Biochemist: The target is the HPt domain-containing protein from Thiocapsa, or possibly one domain of it.

Target sequence: MEPSLGSGADVEAPSQVGTSPDLSLLDLRVIAQLIEDLGRESVMELLGLFQTESDRRRCCIEAAVADGDPAAACHEAHALKGSSLTFGACKLGALALAMEQAGRRGDLEGLAVDLPTLARLTAETQAALLSVFTEDSPNRDP

Starting minibinder: MRRRSSERRRRRLRRRLEELKRLLRKIIRIIYRRFHRAREPYEEEPESGTPETESEAEAAIEALQDMIDTYIDRLEEQLEV

In silico complex, binder last:
Amino acid sequence: MEPSLGSGADVEAPSQVGTSPDLSLLDLRVIAQLIEDLGRESVMELLGLFQTESDRRRCCIEAAVADGDPAAACHEAHALKGSSLTFGACKLGALALAMEQAGRRGDLEGLAVDLPTLARLTAETQAALLSVFTEDSPNRDP
Amino acid sequence: MRRRSSERRRRRLRRRLEELKRLLRKIIRIIYRRFHRAREPYEEEPESGTPETESEAEAAIEALQDMIDTYIDRLEEQLEV
């Protein structure tokens, strides 16, 4: 019996309704302040940039680990941490900080262990951020 | 007449780029205000634990500048075709 990781066995995609993004990944006060200062439309545009950038940084971290280049992983994790803080993505930012530190130490094994979590957390963070802005418009995209 | 259409497209792009730069400056100020607010209540501490906080603000700004510059470059390429 393995109760430690049993949460991974749940089927979270069977119904399109009722599955809520995990907003605990975000600091919603940071996001609310951005919207107040810049306007909802501007923040949505910046969110699109963040989604592309966070995917790129994740891929670059994966490539740096595969190439055995912890300094490159460190630099990419540092950038991901910075953009994550901007959008209040506090959990992704914390992981990026840990990976930055591992890269600074040359700890390729630690980096490789974190790659699956990085991929999952990046996707979950993007979904949570999108849900803040698209909660009431299901058919915006043709 | 179509050549003027290309100039209008470029002018629109430059306006959007200027708006993005304004947004970037506002976000940078927000990041610095969050950093400054976190320090004020405990500024008595010599900050041996918070020099990285200043570095984190700078990293966020650099990442945002890179994001916006990359997006600007892609917009220019798409509109220049």

Structural biologist: All structures and binding outcomes here are computed, and none is measured in the lab.

Biochemist: What does A59G do to the binder?

Structural biologist: It is predicted to be tolerated, with no real gain or loss. It removes a methyl group from the binder's second helix. Neither version settles into a reliable position on the target, so there are no contacts to compare. The starting design remains the parent, the best so far, on which the next change is made.

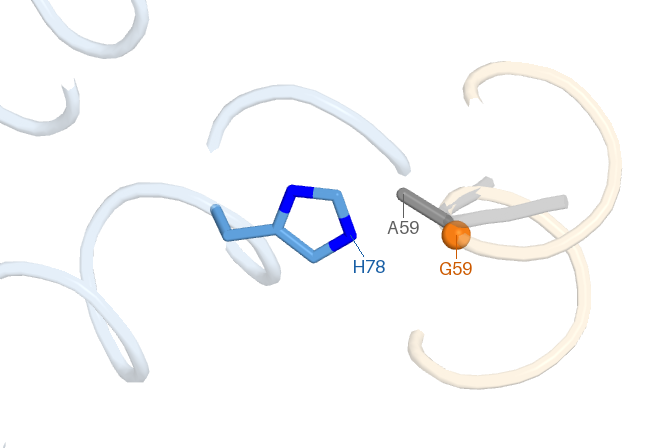
Binder change A59G near target H78, with the old side chain gray, the new one orange and target residues blue. Throughout, dashed lines are the polar contacts of just the one model drawn; the text counts only contacts that most of the models share.

Biochemist: And L20H+R37Y, in the first helix?

Structural biologist: That design is a poorer predicted binder and is dropped. A hydrophobic leucine becomes a more polar histidine, and a charged arginine becomes aromatic. The docking is still uncertain, so contacts cannot explain the loss.

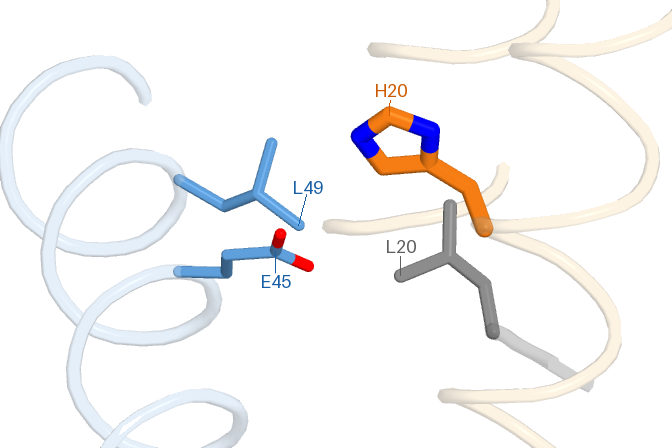
Binder change L20H with target E45 and L49.

Biochemist: How about R34Q+L64H?

Structural biologist: The pair is expected to hurt, and the parent stays. The binder gives up a positive charge in its first helix and a leucine in its second. With no dependable placement, I cannot say which matters.

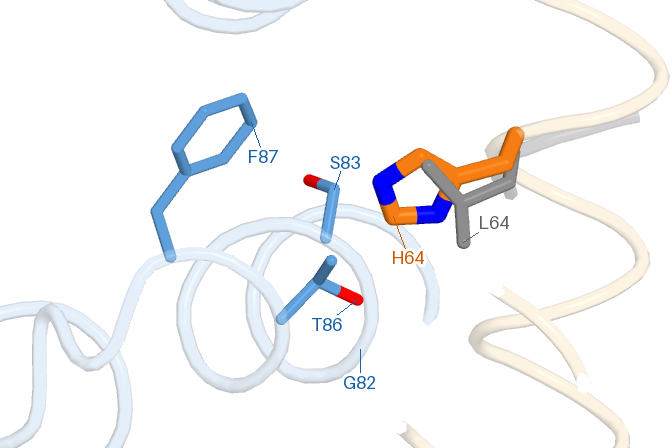
Binder change L64H with target G82, S83, T86 and F87.

Biochemist: What happens with I31T+A59R?

Structural biologist: It is predicted to be damaging and is not kept. Threonine makes a first-helix position smaller and more polar, while arginine adds length and charge to the second helix. Again, the binding mode is too uncertain to supply a reason.

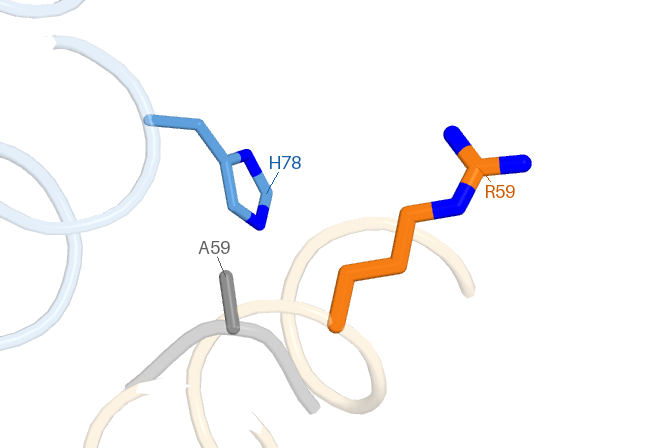
Binder change A59R with target H78.

Biochemist: And A59Y+M67N, both in the second helix?

Structural biologist: This too is a poorer predicted binder, so the starting design stands. A bulky ring replaces alanine, and a short amide replaces the flexible, hydrophobic methionine. No trustworthy interface emerges to separate their effects.

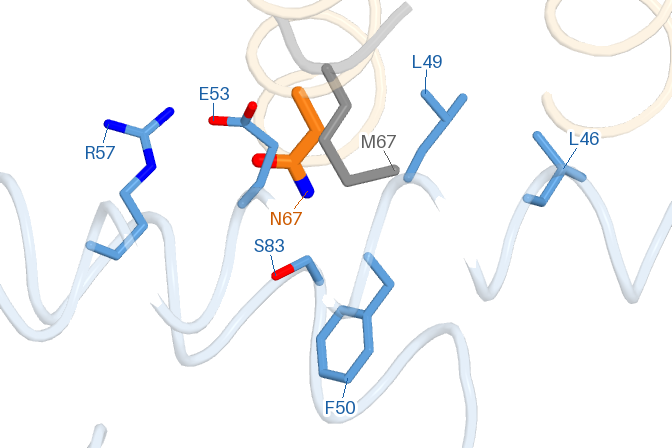
Binder change M67N with target L46, L49, F50, E53, R57 and S83.

Biochemist: What about T70R?

Structural biologist: T70R is predicted to be advantageous, and it becomes the parent. The binder now takes up a well-defined position. From the second helix, R70 forms a salt bridge with target E53 and lies against target R56. Arginine probably supplies the reach and charge that threonine lacks, enough to offset sitting near the target's positive R56 and R57.

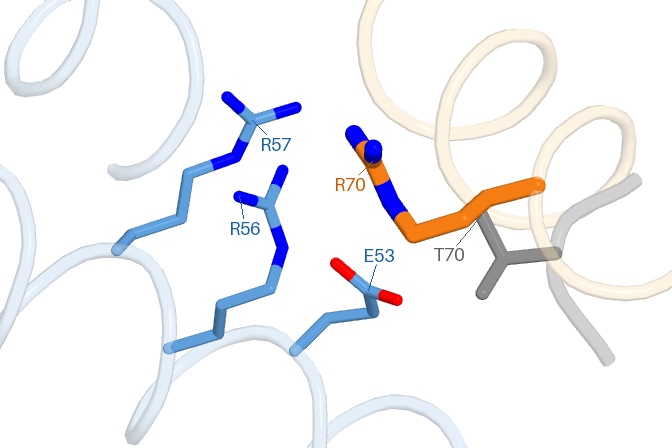
Binder change T70R with target E53, R56 and R57.

Biochemist: With R70 in place, how does G49V+A60L fare?

Structural biologist: It is a much poorer predicted binder and is discarded. In the parent, loop residue G49 grazes target L85, and second-helix A60 rests on target G82. After the changes, the defined docking is gone. A helix lying against a glycine comes very close to the target's backbone, so leucine may not fit. Valine could also restrict the loop, and either could be responsible.

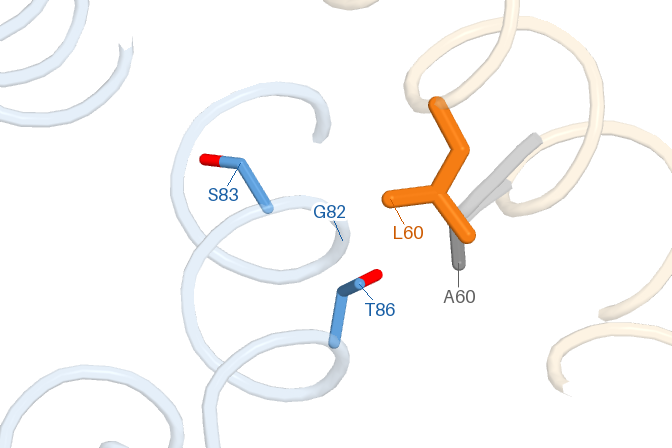
Binder change A60L with target G82, S83 and T86.

Biochemist: What comes of A59G+D66E?

Structural biologist: Together they are expected to help, and both are carried forward. Binder A59 sits against target H78, which G59 only brushes. Further along the second helix, E66 keeps the salt bridge that D66 makes with target R57, perhaps with better geometry from its extra methylene. A59G alone made little difference earlier, but that design had no settled docking, so I cannot give E66 sole credit.

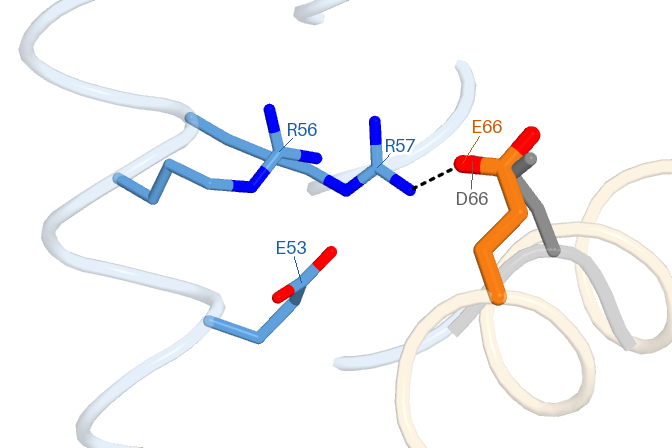
Binder change D66E with target E53, R56 and R57.

Biochemist: And E47D+L64N?

Structural biologist: That gives a far better predicted binder, and the new parent. In the loop, E47 only skims target D27 and R29, whereas the shorter D47 settles against target V30. In the second helix, L64 leans on target T86 and F87. N64 gives up F87 but stays against T86 and hydrogen-bonds to it. Elsewhere, binder I31 eases away from T86, and binder R70 lies close to the like-charged target R57.

Threonine offers a hydroxyl as well as a methyl, so a small amide plausibly suits it. Polarity alone may not suffice, since histidine here was part of a poorer design. The loop change could equally contribute to the gain.

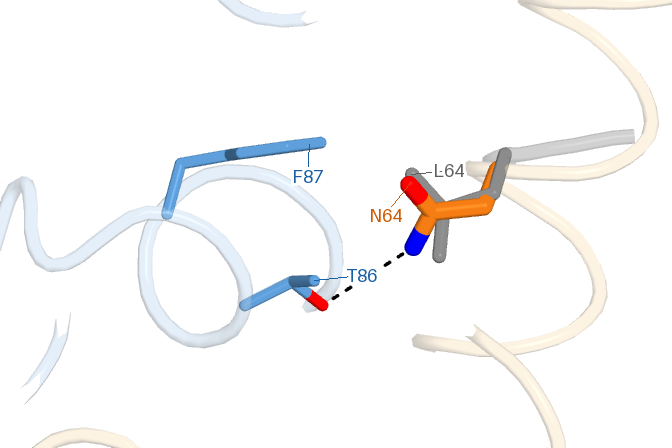
Binder change L64N with target T86 and F87.

Biochemist: What does E58D do?

Structural biologist: It is expected to hurt, so E58 stays. Neither acid makes a lasting target contact from this second-helix position. Yet binder D47 leaves target V30, and binder S48 loses its hydrogen bonds to target D27, including one involving backbone. Aspartate favors helices less than glutamate does, so it may shift the helix and its neighboring loop.

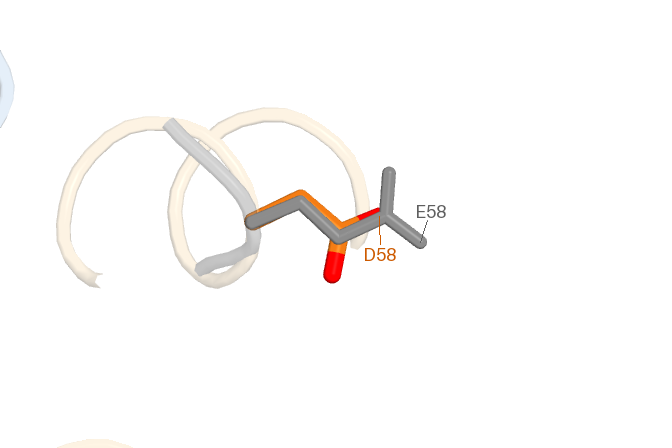
Binder change E58D, with no target residue near enough to draw.

Biochemist: How does I27Y+R33K turn out?

Structural biologist: It is predicted to be severely damaging and is set aside. Both sit in the first helix. I27 contacts target L46, while the larger Y27 also reaches target L34, L38 and F87 and hydrogen-bonds to T86. K33 keeps the charge of R33 but loses its salt bridge to target D37.

Binder L20, I31 and R34 pick up contacts with target E45, T86 and Q33, respectively. However, R34 loses its hydrogen bond to the backbone of T86, D47 comes off target V30, and S48 loses its backbone hydrogen bond to target D27. The ring may push the binder out of register, though the lost salt bridge could matter too. Touching more of the target need not mean fitting it better.

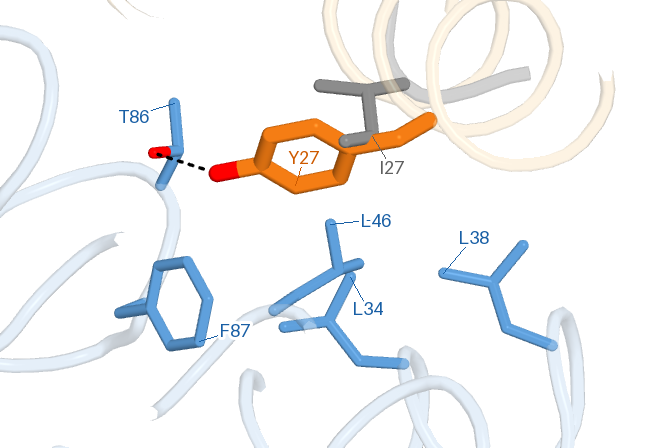
Binder change I27Y with target L34, L38, L46, T86 and F87.

Biochemist: And K26A+I30A?

Structural biologist: The result is a poorer predicted binder, and the parent is unchanged. In the first helix, A26 still meets target L38, as K26 does. But I30 nestles against target D37 and L38, while A30 makes only glancing contact with those and L34. Binder L23 and I27 gain contacts with target E45 and T86, respectively, and binder E19 approaches the like-charged E45. Thinner hydrophobic cover around L38 is a likely cost, although neither change appears alone.

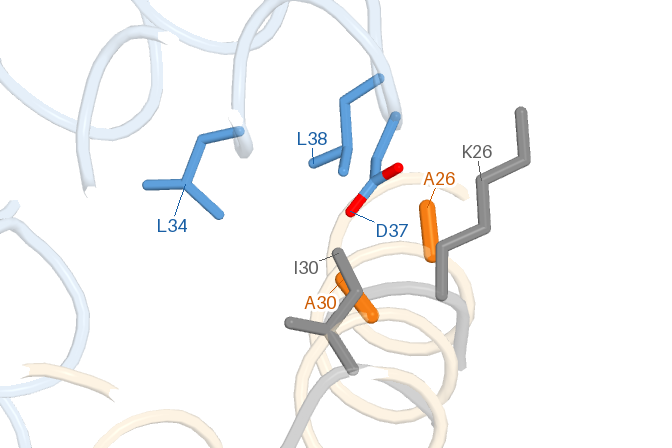
Binder changes I30A and K26A with target L34, D37 and L38.

Biochemist: What about L23F+E66K?

Structural biologist: It is expected to hurt badly and is dropped. In the parent, first-helix L23 fits among target L38, S42 and L46, and E66 pairs with target R57. The new design has no reliable docking. Phenylalanine may crowd the leucine's niche, and lysine would turn attraction to R57 into repulsion. Either could account for it.

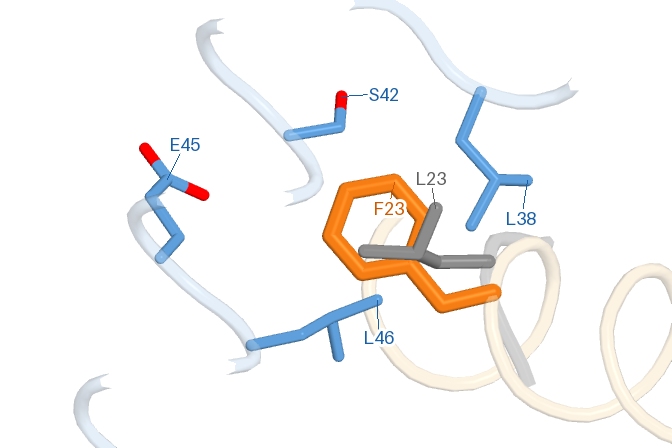
Binder change L23F with target L38, S42, E45 and L46.

Biochemist: And E19L+R25P?

Structural biologist: The pair is predicted to be tolerated, with no clear benefit, so the parent stays. Neither original first-helix residue holds a steady target contact. L19 now rests against target E45, while P25 stays out of the interface. Binder L20 and I68 also gain contacts with target L49 and L46, respectively. Proline usually disrupts helices, so a gain and a cost may cancel, but I would not conclude that it is harmless.

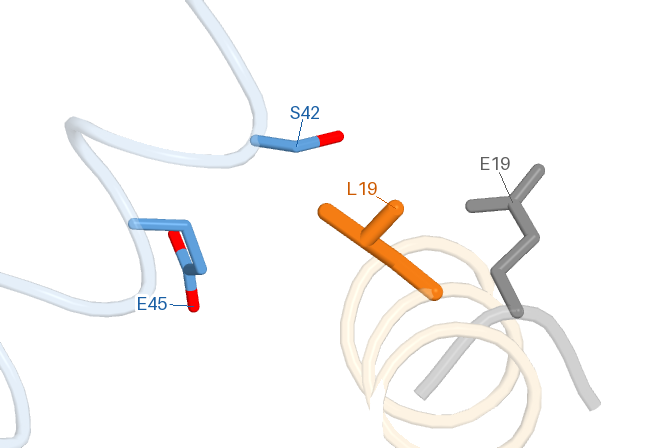
Binder change E19L with target S42 and E45.

Biochemist: What does I31V do?

Structural biologist: It is predicted to be strongly damaging and is not kept. Both side chains only brush target T86 from the first helix, so their direct contacts do not explain it. Binder R34 gains a hydrogen bond to the backbone of target L85, but the loop lets go: D47 leaves target V30, and S48 loses its hydrogen bonds to target D27. Isoleucine's extra carbon may support the packing that positions the loop.

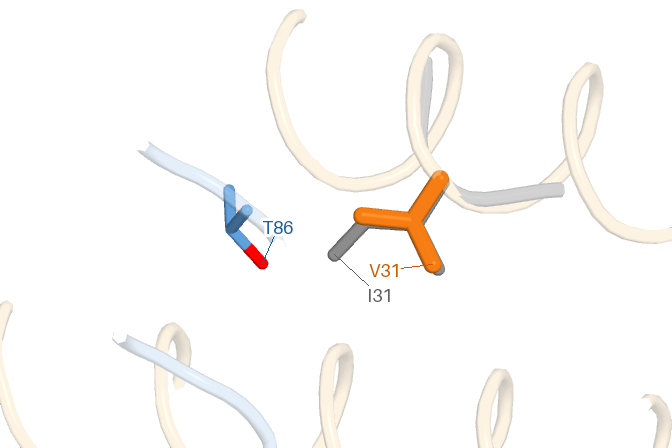
Binder change I31V with target T86.

Biochemist: And E52Q+A63G?

Structural biologist: That is a poorer predicted binder, so the parent holds. Loop position 52 has no persistent target contact with either residue. In the second helix, A63 tucks against target A79 and S83, whereas G63 only grazes those and R57. Losing the methyl probably loosens the fit and weakens the helix, though the loop's lost charge may contribute.

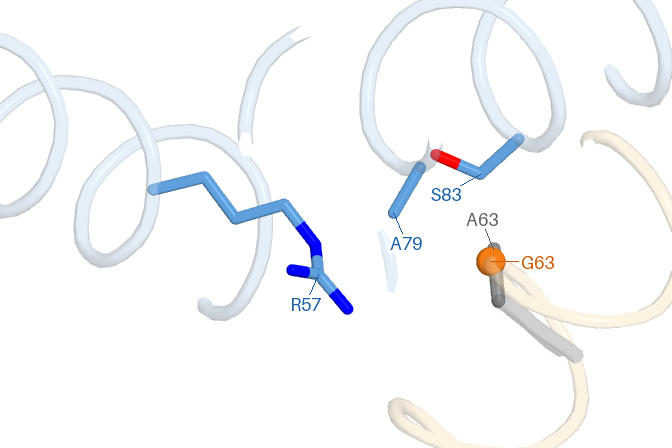
Binder change A63G with target R57, A79 and S83.

Biochemist: Which design is best overall?

Structural biologist: The one carrying E47D+A59G+L64N+D66E+T70R. It is a far better predicted binder than the start, with a confidently modelled interface.

Final sequence: MRRRSSERRRRRLRRRLEELKRLLRKIIRIIYRRFHRAREPYEEEPDSGTPETESEAEGAIEANQEMIDRYIDRLEEQLEV

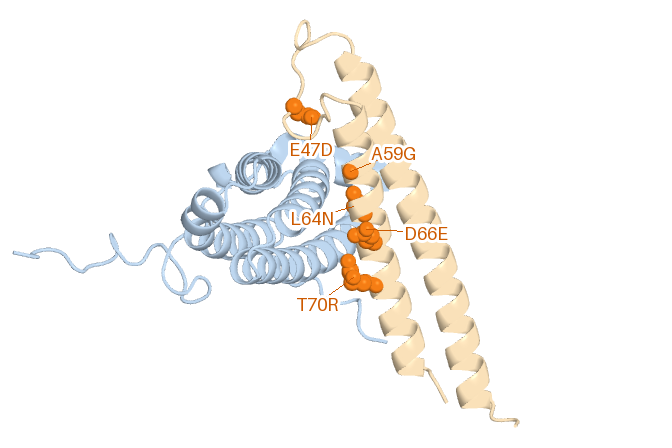
The final complex, with the target pale blue, the binder pale orange and side chains that differ from the start as orange spheres.

Biochemist: So what does this target want from a binder?

Structural biologist: The predictions favor two helices with a fitted hydrophobic center. Binder L23, I27 and I30, with the stalk of K26, cover the patch around target L38 and L46. Binder M67 meets target L49, F50, E53 and F87, and Y71 also rests on L49. Alanines at binder positions 60 and 63 suit the close approach to target A79, G82 and S83.

Around that center, they favor complementary charges: binder R70 with target E53, the clearest single gain, then R33 with D37, R16 with E45, E66 with R57 and E56 with K81. Binder N64 and R34 hydrogen-bond to target T86, while the loop's D47 and S48 hold target V30 and D27.

They disfavor shortening binder I31 or E58, where the loop loses its hold. On the weaker evidence of paired changes, also avoid extra bulk at binder positions 23, 27 and 60, trimming 30 or 63, lysine at 33, and a positive charge at 66.